Scientist: The target is a cold shock domain-containing protein from Gammaproteobacteria: MQRGDEYQPSDNLGGGEKTGSISDMVYSKGYGFIYSPGFDDNIFFHASGVEDNLFNDLHEGMDVCFSVERGNRGLVATGVKKV

The starting nanobody, numbered sequentially along its chain: QVQLVESGGGPVEAGGSLRLSCAASGRRFRIGLMAWFRQAPGKEREFLSVLRVRTGSASIADSVKGRFTMSRDPAKITVYLQMNGLKPEDTAVYYCAAGNLFPGFNVDRPEDYRDWGQGTQVTVSS

Computed backbone of the complex, before any changes:
């Protein structure tokens, strides 16, 4: 049974810059997650979505700003940078 | 980081019930999903149930649907597995897992979950 087929994005897809904090980093796989109070789930981002190639400088607890896009199976953060 | 502690396992007679608990501590913002798996001797870990922590929305595997239910206590970041109508084939170590939804996530794939508890033994006698 796979949960991904039931995913529905948050109503907080409105335009503009979002803020949140890094909730987890999976350095070995090149991705991480952002906690933001306006969303129902932590928001995935790939290393390629981090500005200035600074993925390895991000860590849990850092405040970030980002944009949200709809990916194939959920929301993806892009333009991720430290605040 | 995140620590997961299961409790509530033990011996039980066939037809009986148990309620397992999994308490999460540490950096709880890291957790978007919590799940239950089990592993019987000589078998691979089997997915049982997953719950989205912030909404409480849960899914249960077909093999235990109608007998097992998953729930949460949002005040404690604790999830539960209620197991009714237990059978000897339910004998296993039961594990709590935590993770986040990402593109390509598969609920029944253990390696997609970031954090794991040490497990609690459930033994169902006939």
């Amino acid at each position: 049974m796979q949960r991904g087929d039931e995913y529905q994005p948050s109503d907080n897809l409105g335009g503009g810059e979002k803020t949140g904090s890094i909730s987890d980093m999976v350095y070995s796989k090149g991705y991480g997650f952002i906690y933001s109070p306006g969303f129902d789930d932590n928001i995935f981002f790939h290393a390629s979505g981090v500005e200035d190639n600074l993925f390895n400088d991000l860590h849990e607890g850092m405040d970030v700003c980002f944009s949200v896009e709809r990916g194939n199976r959920g929301l993806v953060a892009t333009g991720v940078k430290k605040v | 980081q995140v620590q997961l502690v299961e409790s509530g396992g033990g011996p039980v007679e066939a037809g009986g019930s148990l309620r397992l608990s999994c308490a999460a501590s540490g950096r709880r913002f890291r957790i978007g999903l919590m799940a239950w798996f089990r592993q019987a001797p000589g078998k691979e870990r089997e997915f049982l149930s997953v719950l989205r922590v912030r909404t409480g929305s849960a899914s249960i595997a077909d093999s235990v649907k109608g007998r097992f239910t998953m729930s949460r206590d949002p005040a404690k970041i604790t999830v539960y597995l209620q197991m009714n109508g237990l059978k000897p084939e339910d004998t296993a170590v039961y594990y709590c897992a935590a993770g986040n939804l990402f593109p390509g996530f598969n609920v029944d794939r253990p390696e997609d979950y970031r954090d794991w508890g040490q497990g609690t033994q459930v033994t169902v006698s006939s």

Colleague: All structures and effects on binding here are computed predictions, and nothing is measured in the lab.

Scientist: What does R27→N/N100→Y do to the nanobody?

Colleague: It brings a large predicted loss. In the starting design, R27 in CDR1 forms a salt bridge with target E60, while N100 in CDR3 lies against target F33 and hydrogen-bonds to target N42. The variant has no reliable binding pose, so its new contacts are unknown and neither mutation can be singled out.

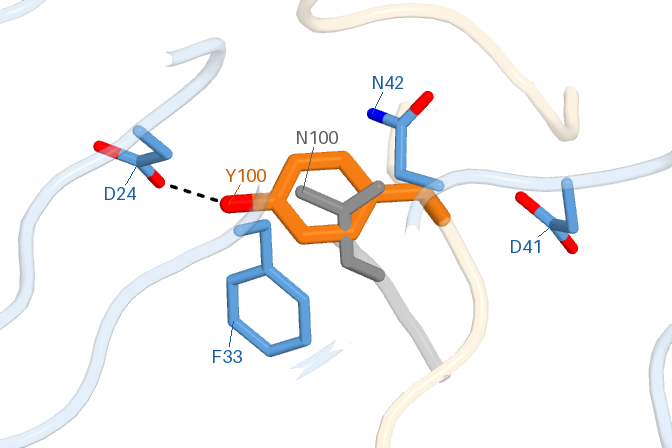
N100→Y near target D24, F33, D41 and N42, with the old side chain gray, the new one orange and target residues blue. Dashes in these pictures mark polar contacts in a single prediction; the discussion ignores those that don't recur across predictions.

Scientist: And N100→V on its own?

Colleague: That is also a large predicted loss, with no dependable pose. Valine is close to asparagine in size, but it branches near the backbone and its side chain cannot hydrogen-bond. I infer that the amide's fit against target F33 and N42 matters.

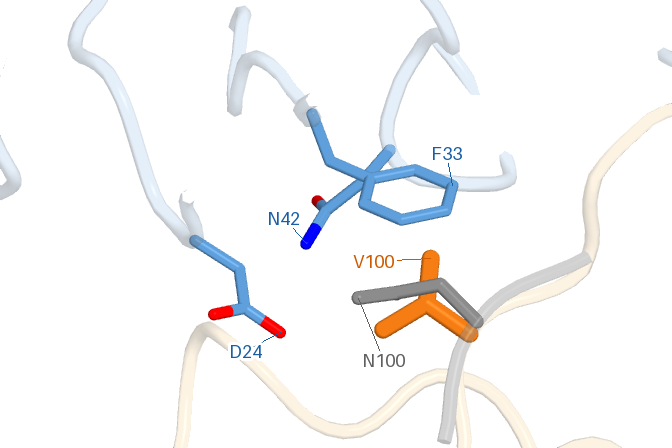
N100→V beside target D24, F33 and N42.

Scientist: How about I31→S in CDR1?

Colleague: The predicted loss is large. I31 only grazes target N42, yet with serine the complex cannot be placed with confidence. The contacts don't explain this, though isoleucine's hydrophobic bulk may support the loop's shape.

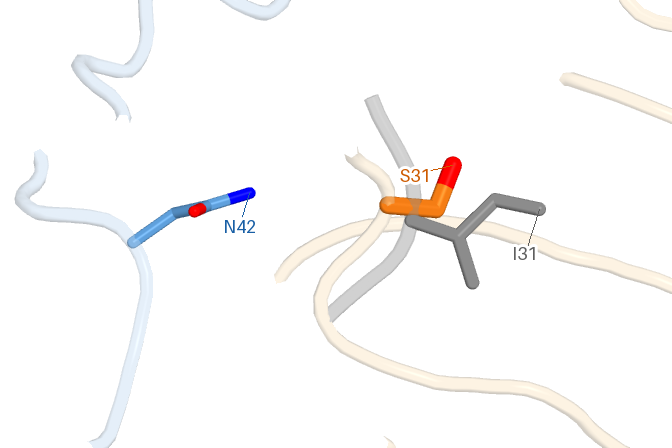
I31→S near target N42.

Scientist: What happens with T55→D/D108→N?

Colleague: Together they give a large predicted loss. T55 in CDR2 rests on target D40, whereas D108 in CDR3 has no lasting contact with the target. No trustworthy pose emerges. An aspartate beside target D40 could be repelled, but the other mutation may contribute too.

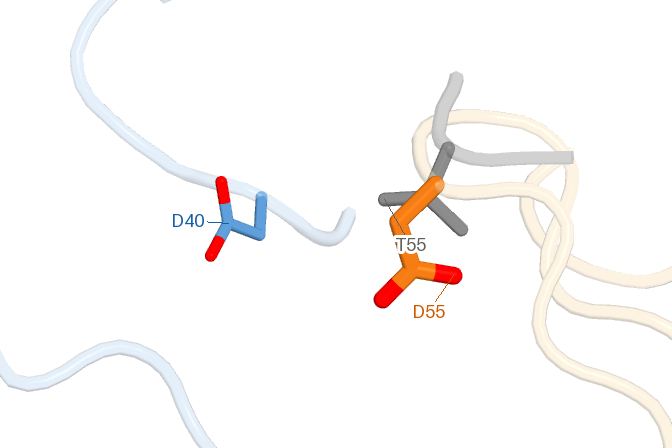
T55→D beside target D40.

Scientist: What about F102→L in CDR3?

Colleague: It is a predicted loss. F102 sits against the target's aromatic F33 and F44. With leucine the nanobody binds in a different pose, touching target D24 and F33 but no longer packing on F44 from this position. A broad, flat ring probably covers that aromatic pair better.

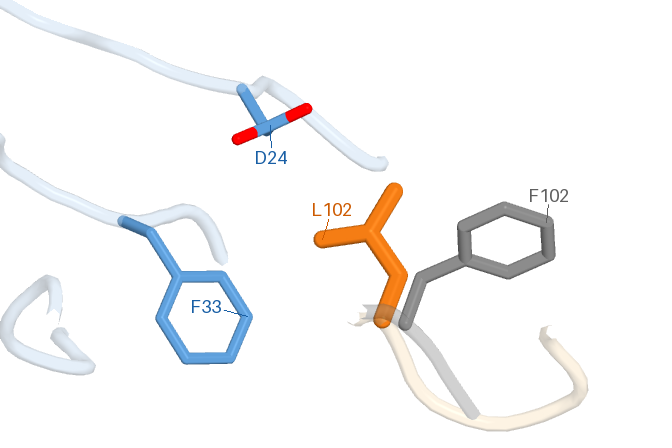
F102→L near target D24 and F33, with the old binder laid onto the new pose.

Scientist: How does R27→V/L33→F fare?

Colleague: The prediction is a large loss. Valine cannot make R27's salt bridge to target E60, and L33, also in CDR1, has no regular target contact to begin with. The pose becomes too uncertain to show what either new side chain does.

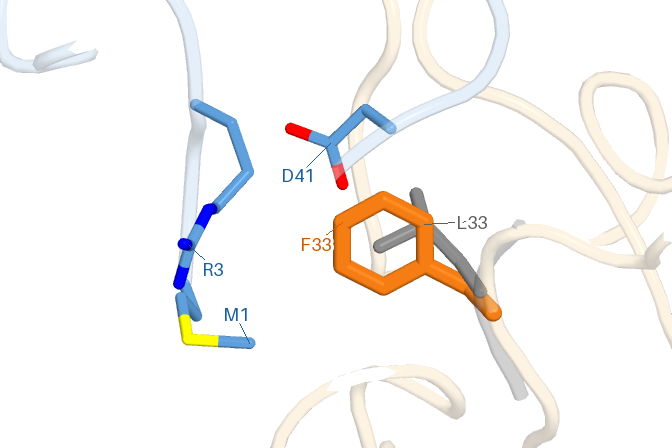
L33→F with target M1, R3 and D41.

Scientist: And F29→L/G104→V?

Colleague: A large predicted loss follows. F29 in CDR1 leans on target Y35 and uses its backbone to hydrogen-bond to target N42, while G104 in CDR3 just brushes target R73. The variant has no settled pose. Losing the ring or restricting the flexible glycine position could each be responsible.

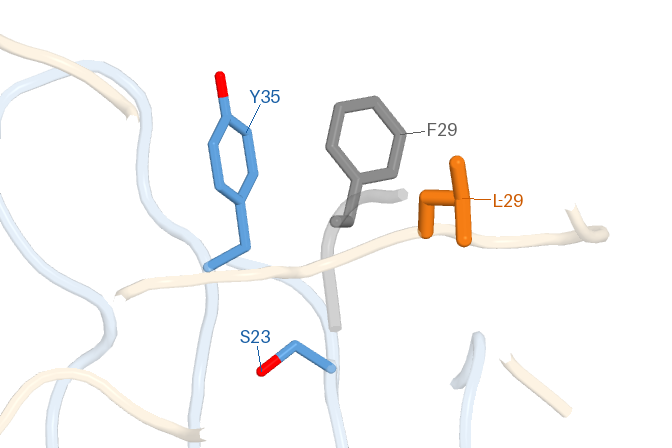
F29→L near target S23 and Y35, with the variant laid onto the earlier design's pose.

Scientist: What does L33→F do alone?

Colleague: It gives a predicted loss. Where leucine makes no consistent contact, phenylalanine just reaches target D41, and the nanobody's R52 now packs on D41 too. Those additions don't explain the decline. It is milder than with R27→V/L33→F, which suggests that valine at 27 adds harm in that pair.

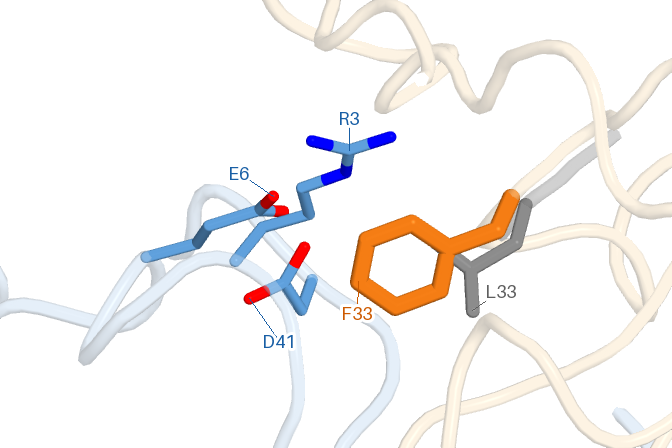
L33→F with target R3, E6 and D41.

Scientist: What comes of R54→M in CDR2?

Colleague: A predicted loss. R54 packs against target Y35 and D40 and hydrogen-bonds to target N42 and the backbone of F39. Methionine keeps the packing and extends it to target D41, but drops those hydrogen bonds, and the nanobody's R27 loses its salt bridge as well. Arginine's charged, hydrogen-bonding tip seems to suit this acidic loop better.

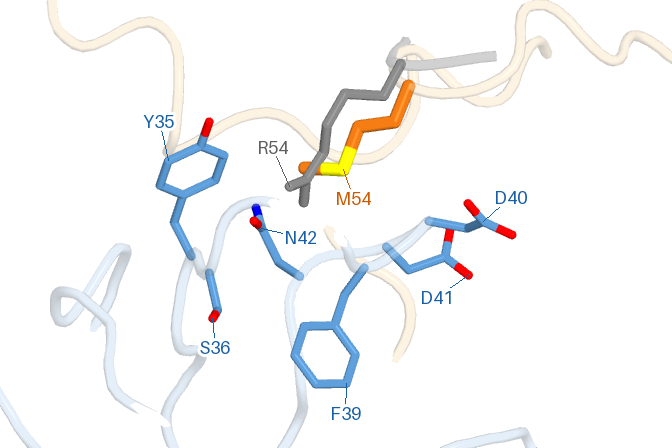
R54→M among target Y35, S36, F39, D40, D41 and N42.

Scientist: How about F102→E/G104→L?

Colleague: This pair shows a large predicted loss, with no credible pose. Glutamate replaces the ring that lies on target F33 and F44, and leucine adds bulk where glycine skims target R73. A charge is plausibly a poor match for the aromatic surface, although the two effects aren't separated.

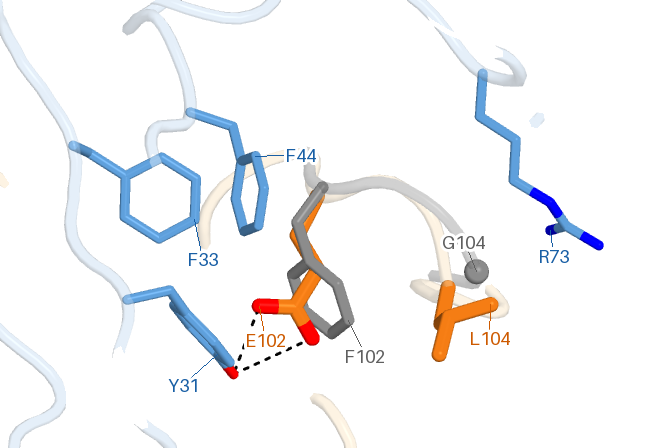
F102→E/G104→L near target Y31, F33, F44 and R73.

Scientist: And G32→F/L101→D?

Colleague: Again the predicted loss is large, so the starting design is still the running best. G32 in CDR1 lightly touches target N42, and L101 in CDR3 rests on target Y7. No pose is well supported afterward. The ring might crowd the interface, or aspartate might be unwelcome where a hydrophobic side chain sits.

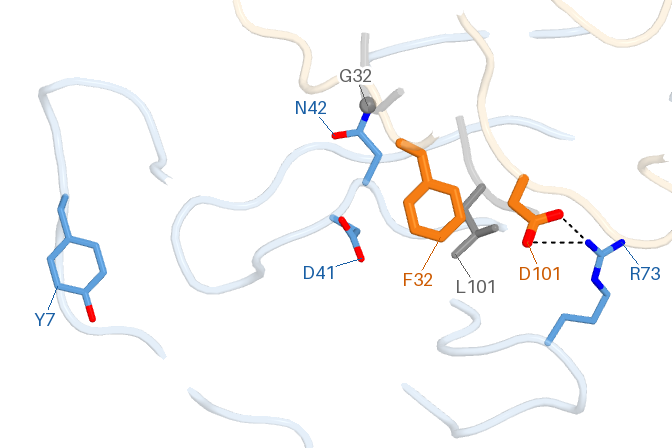
G32→F/L101→D near target Y7, D41, N42 and R73.

Scientist: What does R27→H/F105→H do?

Colleague: It yields a predicted gain and becomes the running best. H27 gives up the salt bridge and only grazes target E60, while position 105 in CDR3 has no stable target contact before or after. The pose shifts, so that the nanobody's F102 also packs on target Y31 and its G104 forms a backbone-to-backbone hydrogen bond with target R73. That new seating may explain the gain, but neither histidine can be credited alone.

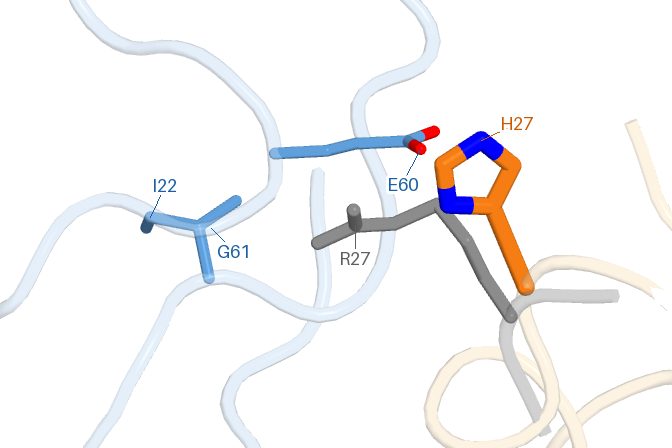
R27→H near target I22, E60 and G61.

Scientist: With both histidines carried forward, what about N100→L/L101→H?

Colleague: The result is a large predicted loss. In the running best, N100 still lies on target F33 and hydrogen-bonds to N42, while L101 only skims target F33, D41 and N42. The variant lacks a reliable pose. Leucine removes the amide, as valine does, but H101 could share the blame.

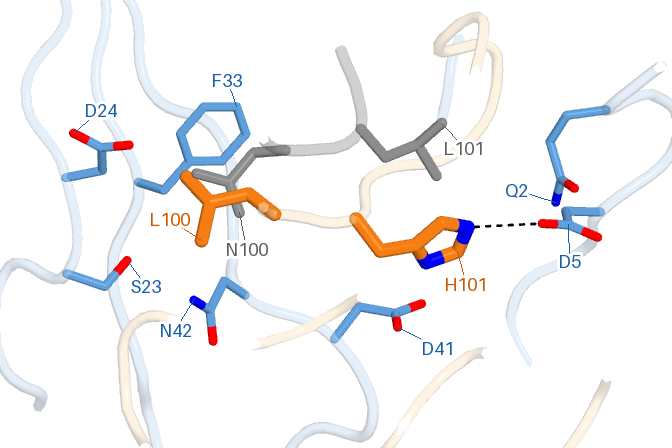
N100→L/L101→H near target D24, F33, D41 and N42.

Scientist: How does R54→Y/P103→Y compare?

Colleague: It comes out as a large predicted loss. R54 in the running best hydrogen-bonds to the backbone of target S36, P37 and F39. Tyrosine trades those bonds for one to target N42, and packs along target Y35, D40, D41 and N42. In CDR3, P103 lies on target F44, G74 and V76, whereas Y103 touches R73 in place of V76. The nanobody's R114 also stops packing on target D24. Larger rings find contacts, but perhaps at the cost of arginine's charge or proline's rigidity.

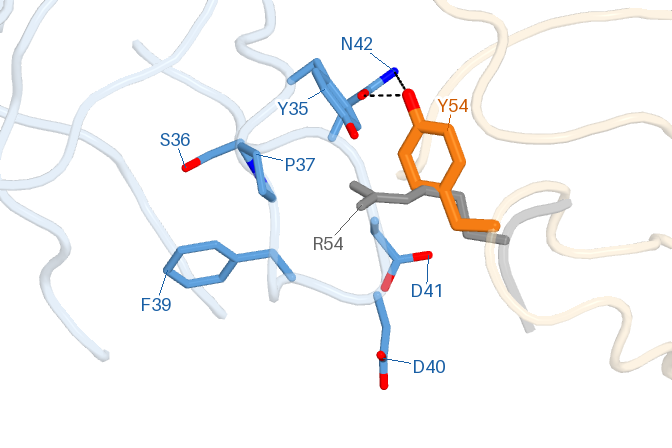
R54→Y among target Y35, S36, P37, F39, D40, D41 and N42.

Scientist: And L101→H/P103→L?

Colleague: These bring a large predicted loss and leave the pose unresolved. L101 has only glancing contacts, while P103 nestles against target F44, G74 and V76. Leucine is hydrophobic too, but cannot constrain the backbone as proline does. That is one possible cause, and the histidine is another.

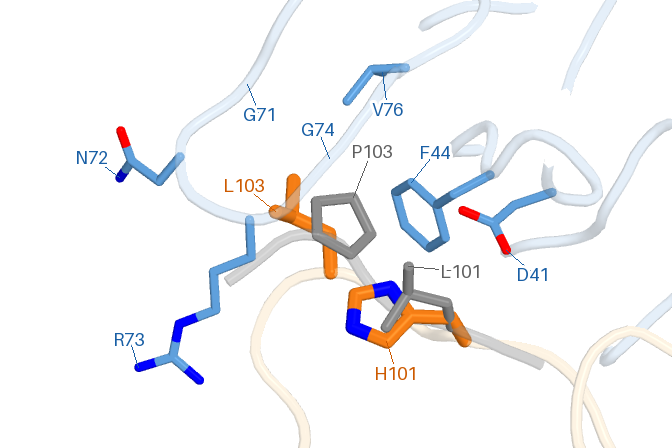
L101→H/P103→L near target D41, F44, R73, G74 and V76.

Scientist: What about G32→Y/N100→A?

Colleague: The predicted loss is large here too. Tyrosine puts a ring where G32 is just in reach of target N42, and alanine removes N100's hydrogen bond to that same residue. No convincing pose remains to show the new contacts.

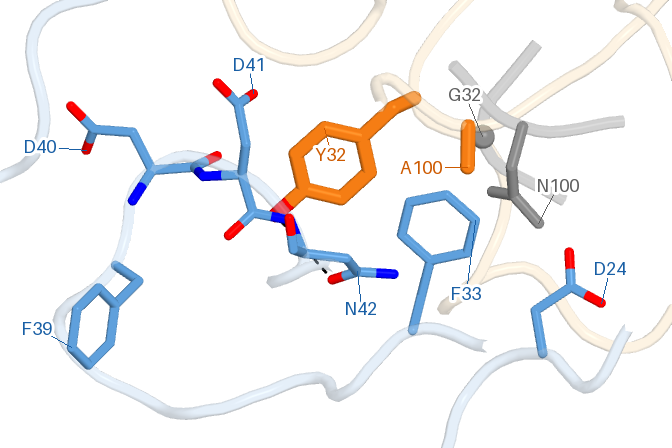
G32→Y/N100→A near target D24, F33, D41 and N42.

Scientist: And G32→Y by itself?

Colleague: That alone produces a large predicted loss, again without a dependable pose, so the previous result says little about alanine at 100. Glycine's faint contact with target N42 may mean there is no room for a ring, or the loop may need glycine's backbone freedom.

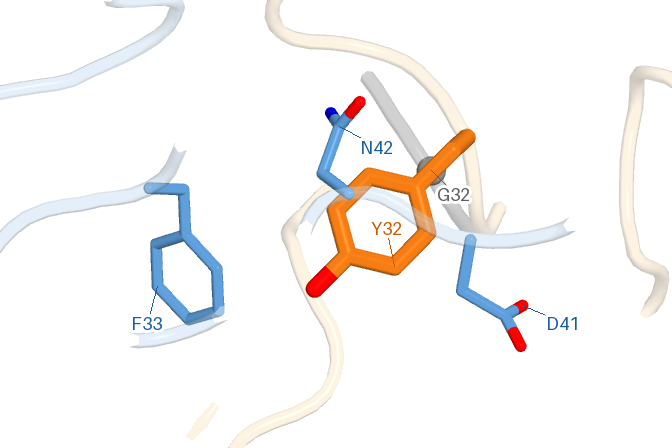
G32→Y near target F33, D41 and N42, with the variant laid onto the earlier design's pose.

Scientist: What happens with R30→S/R54→N?

Colleague: They cause a large predicted loss. R30 in CDR1 packs on target D24 and forms salt bridges with D24 and E60, but serine merely brushes target S23 and D24. N54 keeps target Y35 and hydrogen-bonds to N42, while losing arginine's packing on D40 and its bonds to the target backbone. The nanobody's F102 also leaves target Y31, and its R114 leaves target V26. Removing positive charge opposite acidic patches is a likely cause, though I can't divide it between the mutations.

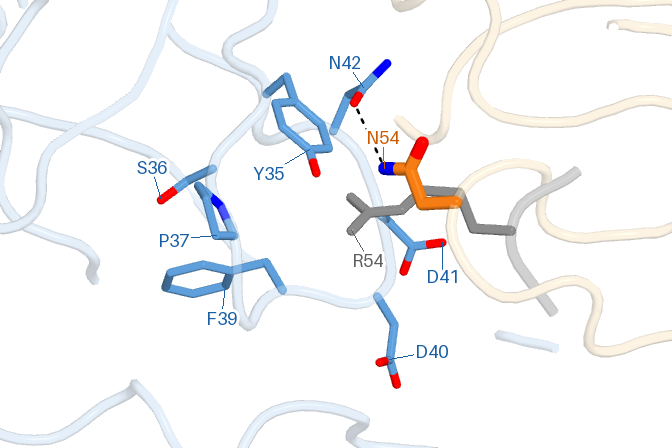
R54→N among target Y35, S36, P37, F39, D40, D41 and N42.

Scientist: How does G104→E fare?

Colleague: It delivers a large predicted gain and becomes the running best. G104's backbone hydrogen bond to target R73 gives way to a glutamate that packs on target N72 and hydrogen-bonds to it. The neighboring P103 gains backbone-to-backbone hydrogen bonds with target N72 and R73. Meanwhile, the nanobody's R54 exchanges its bonds to the target backbone for one to N42.

Glutamate appears to fasten CDR3 to this polar target loop, although no salt bridge to R73 is seen. Valine and leucine at 104 cannot offer such side-chain bonding, but they appear only in double variants of the starting design, so that comparison is loose.

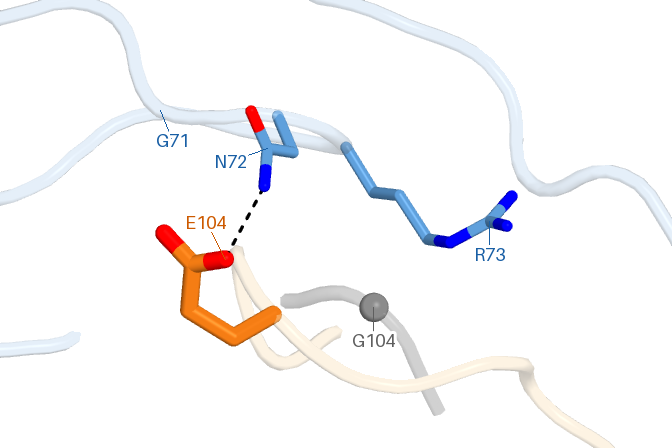
G104→E beside target G71, N72 and R73.

Scientist: Which design is best overall?

Colleague: The one carrying R27→H/G104→E/F105→H, a large predicted gain over the start, with a confidently modelled interface.

Its sequence is: QVQLVESGGGPVEAGGSLRLSCAASGHRFRIGLMAWFRQAPGKEREFLSVLRVRTGSASIADSVKGRFTMSRDPAKITVYLQMNGLKPEDTAVYYCAAGNLFPEHNVDRPEDYRDWGQGTQVTVSS

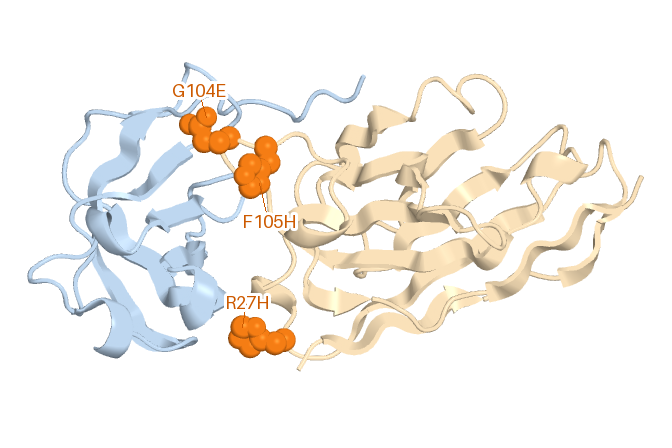
The whole final complex, with the target pale blue, the binder pale orange and side chains that differ from the start as orange spheres.

Scientist: So what does this target want from a binder?

Colleague: The predictions favor an aromatic ring at binder position 102, over target Y31, F33 and F44, followed by a compact proline at 103 against target F44, G74 and V76. The target's N72 and R73 take hydrogen bonds, supplied by the binder's P103 backbone, E104 and N106. Binder position 100 favors asparagine, whose amide reaches target N42, and the binder's F29 lays a ring on target Y35.

Around that center, the favored design meets acidic patches with arginines. Binder R30 and R114 engage target D24 and E60, binder R52 pairs with target D41, and binder R54 lies along target Y35 and D40 while hydrogen-bonding to N42. Not every salt bridge is needed, since the best design does without the one from position 27.

On the binder, the predictions argue against valine at 100, leucine at 102, methionine at 54, serine at 31, and added rings at 32 or 33. An acid at 55 or 102 is suspect, though only on evidence from paired mutations. The CDR1 results also suggest keeping I31, G32 and L33, because changing them brings predicted losses even though they hardly touch the target.